The starting design is a 77-residue minibinder against the iron donor protein CyaY from Rhodospirillaceae.

Target sequence: MSLDENRFITLADQLIERIADAVEDNLETADADIQSGILTITVPGLGQYVINKHTPNREIWVSSPKSGAYHFAHRDGAWVSTRDAAVVLAPLLSAELGVAV

Starting design: KKKRRRKEKPKNLSERIERQIKIFIIQLKNAYNYYIRENGGENPGEFIEFIRKEIELFFENLEEFLKEELEEEKKKQ

The two are predicted to dock like this:
């Protein structure tokens, strides 16, 4: 197992836990559930987000009920969309959920 | 503050697989809604290829899940 893979897993798991904690703390109507490293956020009236790791590509994949699928790579302390560098994971989710994540 | 500890994983493999399928249904529905918005409706050829790619991603995730479950079962022997 390479150091790059282990670092990715550590950073990705930390991000997933941080998002789940922020949702549980700040969005009372939503439910955040982590099982086997996959985060599901259930937001009444909007739908369900899925956030999971894709380790082969060193990516975090986000499935949004509002805006669809994203693939994020870690770049200089942020998770940036591989398809659009202007899209950063935390600002995207914060805007969609209405709480800082 | 509420904690996530009460969300225990299911006990048997069948229940664990069912949960992975439920997650896939959520992912597929989200991806479909996005596809429709971006393309102004369905294009049969592109839609079929989109679905194929989504199914491939699900199989990759399920394979990783099953490999981890088999390793955990061996450790309990």
């Amino acid at each position: 197992m390479s150091l790059d893979e282990n670092r990715f897993i550590t950073l990705a798991d930390q991000l997933i836990e941080r998002i789940a904690d922020a949702v549980e703390d700040n969005l009372e109507t939503a439910d955040a559930d982590i099982q086997s490293g996959i985060l599901t956020i259930t937001v009444p009236g909007l739908g369900q987000y899925v956030i999971n790791k894709h380790t082969p590509n060193r990516e975090i994949w986000v499935s949004s009920p509002k805006s669809g699928a994203y693939h994020f790579a870690h770049r200089d302390g942020a998770w940036v969309s591989t398809r659009d560098a202007a899209v950063v994971l935390a600002p995207l989710l914060s805007a969609e959920l209405g709480v800082a994540v | 503050k509420k904690k996530r500890r009460r969300k225990e994983k299911p006990k048997n493999l069948s229940e664990r697989i069912e949960r992975q399928i439920k997650i896939f249904i959520i992912q597929l529905k989200n991806a479909y809604n996005y596809y429709i918005r971006e393309n102004g409706g369905e294009n049969p050829g592109e839609f079929i290829e989109f679905i194929r790619k989504e199914i491939e991603l699900f199989f990759e995730n399920l394979e990783e899940f099953l490999k981890e479950e088999l390793e955990e079962e061996k450790k309990k022997q």

The binder's first helix lies across the target's strands, with I23, I26 and Q27 against target I38, Q48, V50 and S63. Binder N30 hydrogen-bonds to target S63 and the Q48 backbone, while Y34 rests on target S67 and G68. From the second helix, L57 contacts target W61, and the basic N-terminal loop reaches target E17, D21 and D25. All structures and outcomes here are computed predictions, and none has been checked by experiment.

## Candidate 1: Q27R

Predicted binding strength for the Q27R variant is about level with the starting design. In the first helix, arginine trades glutamine's packing against target V50 and S63 for a hydrogen bond to target N52. The exchange appears even, and Q27 stays.

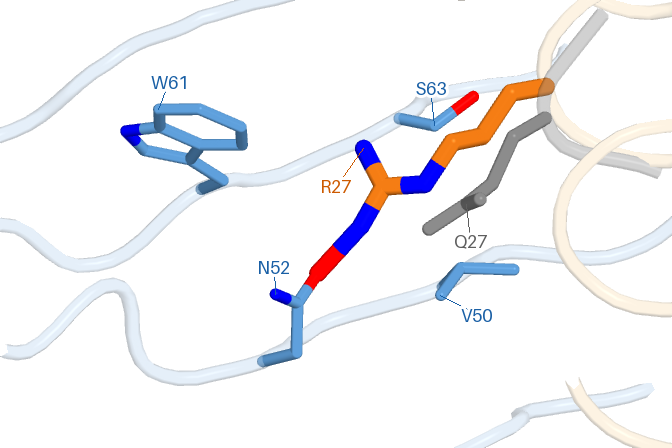
Q27R beside target V50, N52, W61 and S63, with the old side chain gray, the new one orange and target residues blue. The close-ups each come from a single predicted structure, whose polar contacts are dashed; some don't hold up in repeat predictions, and the text doesn't count them.

## Candidate 2: K7M

With K7M, the binder likely ranks alongside the starting design. The loop lysine lies against target D33, whereas methionine only grazes target I34 and Q35, and binder R4 loses its salt bridge to target D21. These loop contacts seem to matter little, and the change is dropped.

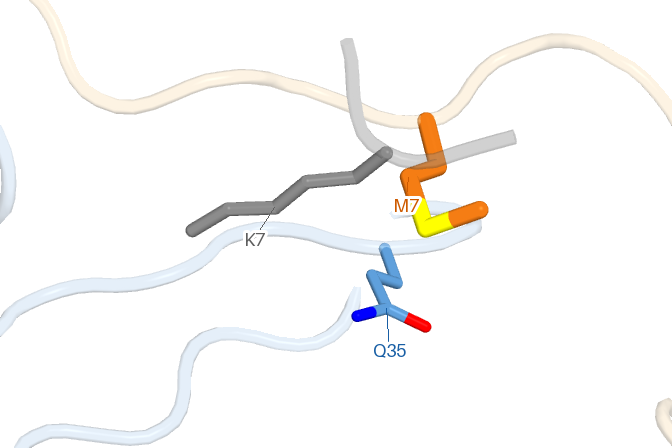
K7M near target Q35, with the old binder laid onto the new pose.

## Candidate 3: K7Q and R19H

Together, K7Q and R19H are predicted to enhance affinity. Q7 gives up the contact with target D33 and only brushes target I34. In the first helix, H19 packs against target Q35 as arginine did, but hydrogen-bonds to its backbone instead of its side chain. Neither change can be credited alone, and both are carried forward.

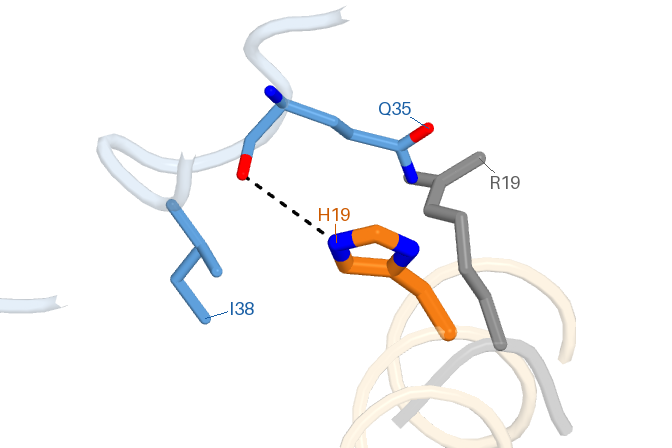
R19H beside target Q35 and I38.

## Candidate 4: L57F

Calculations indicate that L57F is roughly neutral toward complex formation, relative to the best design so far. The larger ring keeps leucine's contact with target W61 and also reaches target H71. Binder R6 meanwhile loses salt bridges to target E17 and D21, which may offset the added packing. L57 is retained.

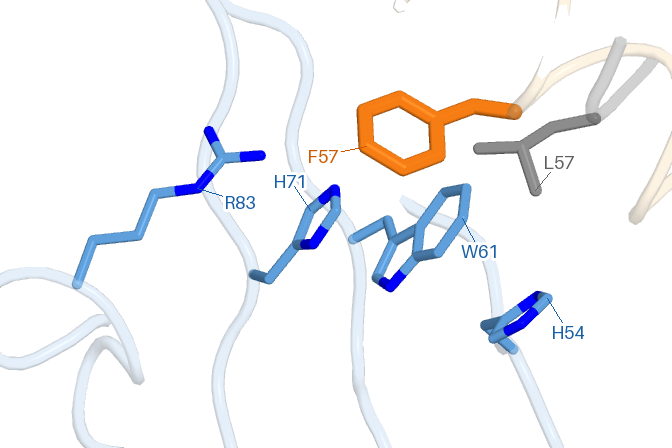
L57F among target H54, W61, H71 and R83.

## Candidate 5: R5I and H19L

Predicted affinity after R5I and H19L is essentially unchanged. Loop position 5 only skims the target with either side chain. L19 loses the hydrogen bond to the target Q35 backbone but packs against both Q35 and I38, so nonpolar contact may compensate. Neither change is kept.

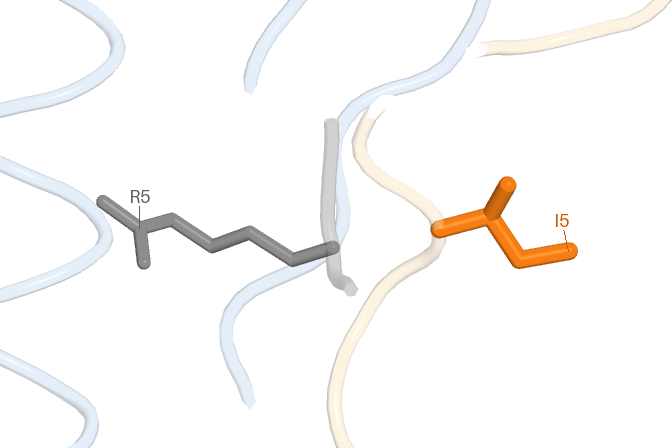
R5I, with the old binder laid onto the new pose and no target residue close enough to draw.

## Candidate 6: N61Y

Modelled binding strength for N61Y is higher than for the best design so far. The second-helix asparagine has no stable target contact, while tyrosine reaches target H54, and binder E54 gains a hydrogen bond to target H71. The aromatic ring plausibly extends the interface along this helix. Y61 is carried forward.

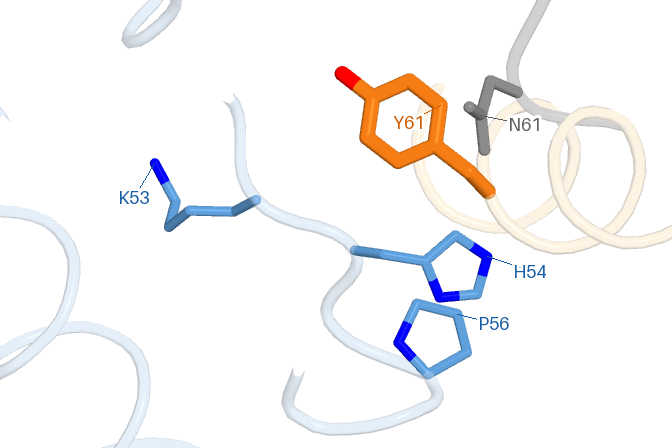
N61Y beside target K53, H54 and P56.

## Candidate 7: E64D

With E64D, the binder is expected to rank above the best design so far. Glutamate scarcely meets target P56, whereas aspartate packs against it. The shorter side chain may fit this part of the second helix more snugly, with no difference in charge. D64 is kept, although binder R5 loses a salt bridge to target E17.

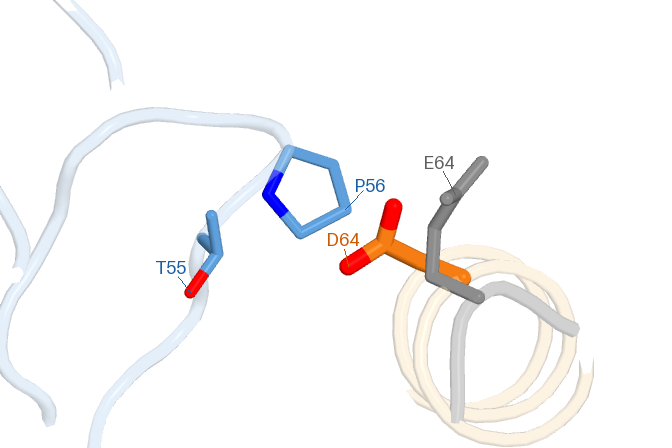
E64D beside target T55 and P56.

## Candidate 8: H19A

H19A is predicted to reduce affinity. Alanine loses histidine's packing against target Q35, and the binder's loop loses hydrogen bonds to target D33 and I34. Arginine, histidine and leucine all reach Q35, which suggests that this position needs sufficient length more than one particular chemistry. H19 stays.

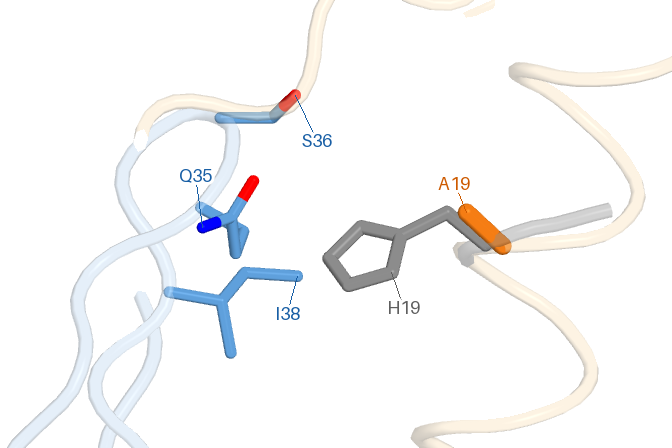
H19A near target Q35, S36 and I38.

## Candidate 9: Q27Y

Calculations indicate that Q27Y neither favors nor disfavors the complex appreciably. In the best design so far, Q27 packs against target V50 and S63 and hydrogen-bonds to N52. Tyrosine instead lies against target W61, S63 and A69 and hydrogen-bonds to S63 and H71. The broader contact brings no evident gain, and Q27 is retained.

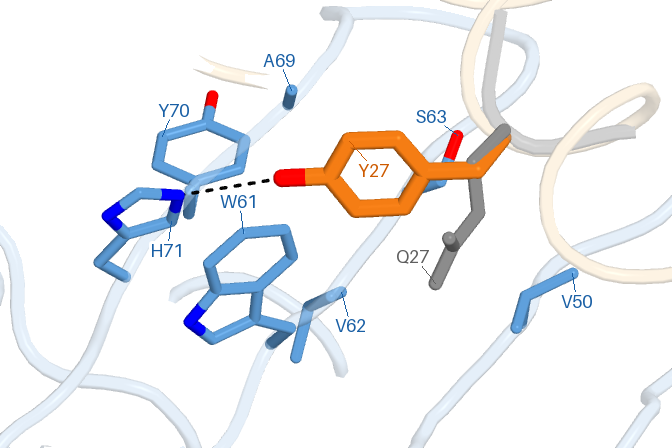
Q27Y among target V50, W61, S63, A69 and H71.

## Candidate 10: K3S

Computed affinity after K3S is about the same. Neither lysine nor serine holds a steady target contact from this loop position, and the loss of a backbone hydrogen bond between binder R5 and target I34 has little apparent cost. The change is not adopted.

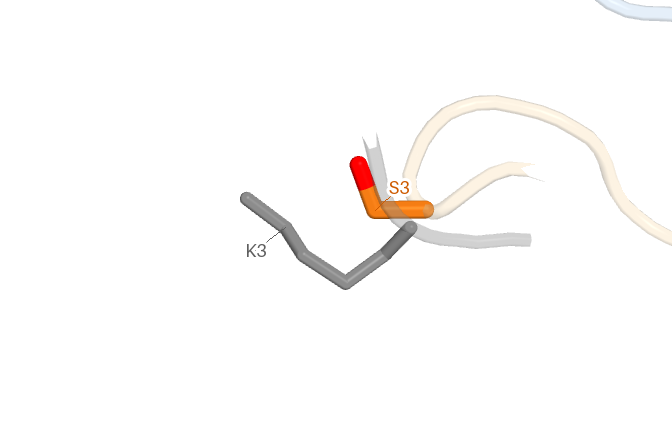
K3S, with no target residue close enough to draw.

## Candidate 11: Q27I

Predicted binding strength for Q27I is lower than for the best design so far. Isoleucine preserves packing against target V50 and S63 but cannot hydrogen-bond to N52, and the binder's second helix loses hydrogen bonds to target H54 and H71. Glutamine, arginine and tyrosine each offer a polar group here, so its absence may explain the decline. Q27 stays.

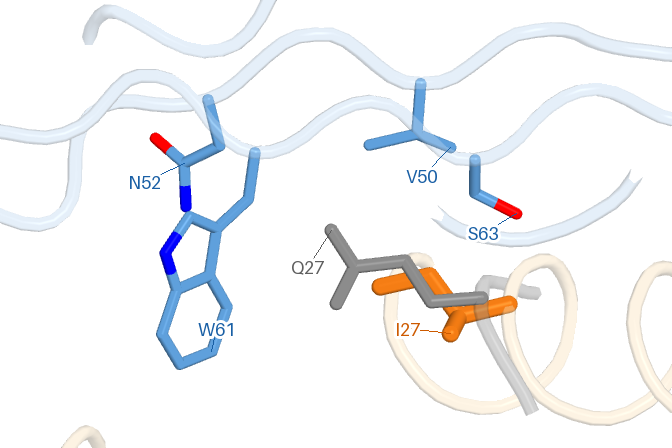
Q27I beside target V50, N52, W61 and S63.

## Candidate 12: F24M

With F24M, the binder likely ranks far below the best design so far. The first-helix phenylalanine only grazes target W61 and methionine makes no stable contact, which hardly explains so large a drop. Binder E54 and L57 also lose a salt bridge to target R83 and a backbone hydrogen bond to target H54, respectively, so the ring may help position the second helix. F24 is retained.

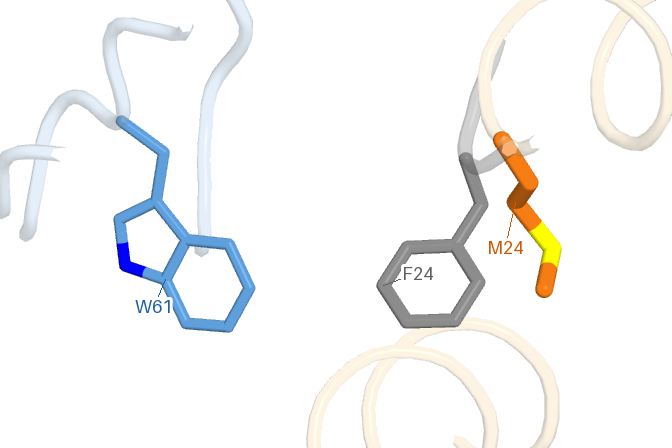
F24M near target W61.

## Candidate 13: E68K

E68K is predicted to enhance affinity. The second-helix glutamate sits close to the like charge of target E5, and lysine replaces that repulsion with a salt bridge. This probably outweighs binder D64 now lying near the same target glutamate, as well as lost loop hydrogen bonds to target D33 and I34. K68 is carried forward.

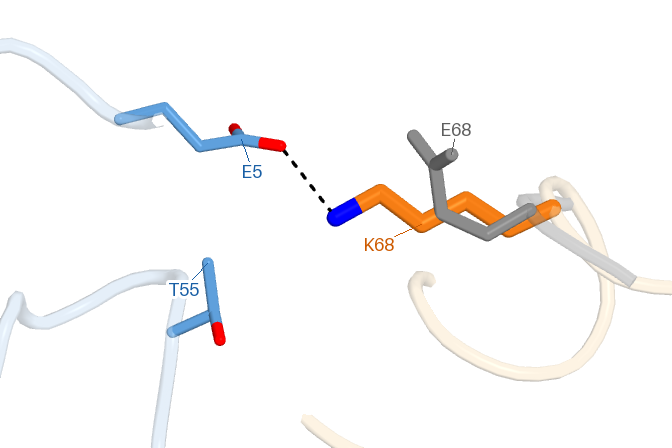
E68K beside target E5 and T55.

## Candidate 14: Q20A

Calculations indicate that Q20A disfavors complex formation. The first-helix glutamine lightly touches target S36 and I38, while alanine has no steady contact, and binder Y61 loses its packing against target H54. Given how little glutamine touches, the effect may be indirect. Q20 stays.

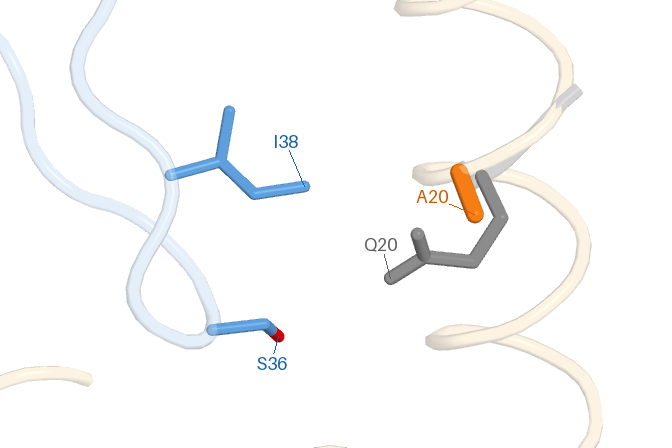
Q20A near target S36 and I38.

## Candidate 15: K1E and L57V

Predicted affinity after K1E and L57V is greatly reduced. Position 1 has no stable contact before or after. V57 loses leucine's packing against target W61 and its backbone hydrogen bond to target H54, while binder Q27 and E54 lose their polar contacts with target N52, H71 and R83. Valine may be too short and is less suited to a helix, but the charge reversal at position 1 could also contribute. Both changes are discarded.

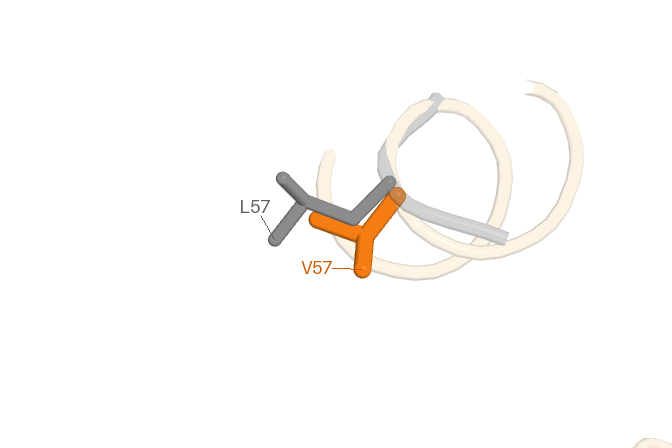
L57V, with the old binder laid onto the new pose and no target residue close enough to draw.

## Candidate 16: Q20Y

Modelled binding strength for Q20Y is lower than for the best design so far. Tyrosine packs against target S36 and I38, which glutamine only brushes, and binder H19 gains a hydrogen bond to the target Q35 backbone. These contacts do not explain the decline. Since alanine also fares worse, the site may prefer glutamine's intermediate size, and Q20 is retained.

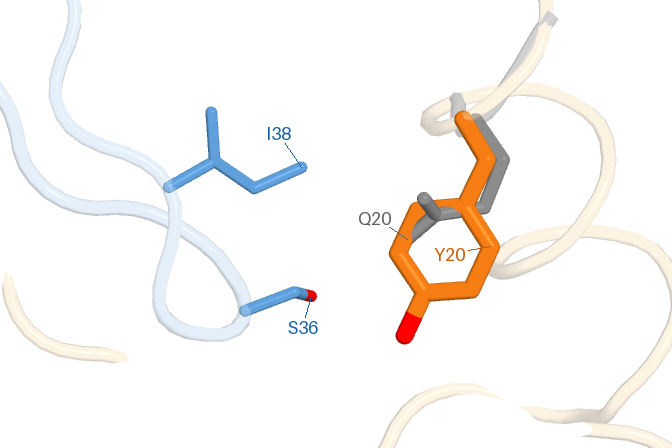
Q20Y beside target S36 and I38.

## Final design and target preferences

The best design overall is candidate 13, which carries K7Q, R19H, N61Y, E64D and E68K. It is predicted to bind far better than the starting design, with a confidently modelled interface.

Final design: KKKRRRQEKPKNLSERIEHQIKIFIIQLKNAYNYYIRENGGENPGEFIEFIRKEIELFFEYLEDFLKKELEEEKKKQ

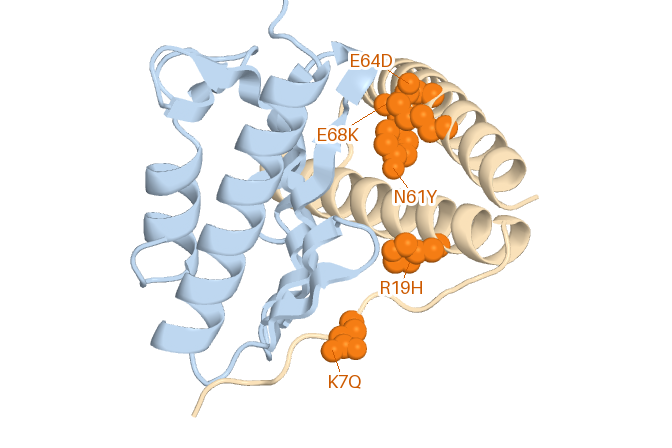
The final complex, with the target pale blue, the binder pale orange and side chains that differ from the start as orange spheres.

In the binder's first helix, the predictions favor a side chain at 19 long enough to reach target Q35, glutamine at 20, phenylalanine at 24 and a hydrogen-bonding side chain at 27. Binder I23, I26, N30 and Y34 also cover the target's strands, although none was varied.

In the second helix, they favor leucine or phenylalanine at 57 against target W61, tyrosine at 61 against target H54, aspartate at 64 against target P56 and a positive charge at 68 opposite target E5. Binder E54 adds polar contacts with target H71 and R83. The basic loop complements target E17, D21 and E24, but its contacts shift readily and it tolerates several substitutions.

The predictions argue against alanine at binder position 19, alanine or tyrosine at 20, methionine at 24, isoleucine at 27 and glutamate at 68. Valine at 57 is also suspect, though it was tried only together with K1E.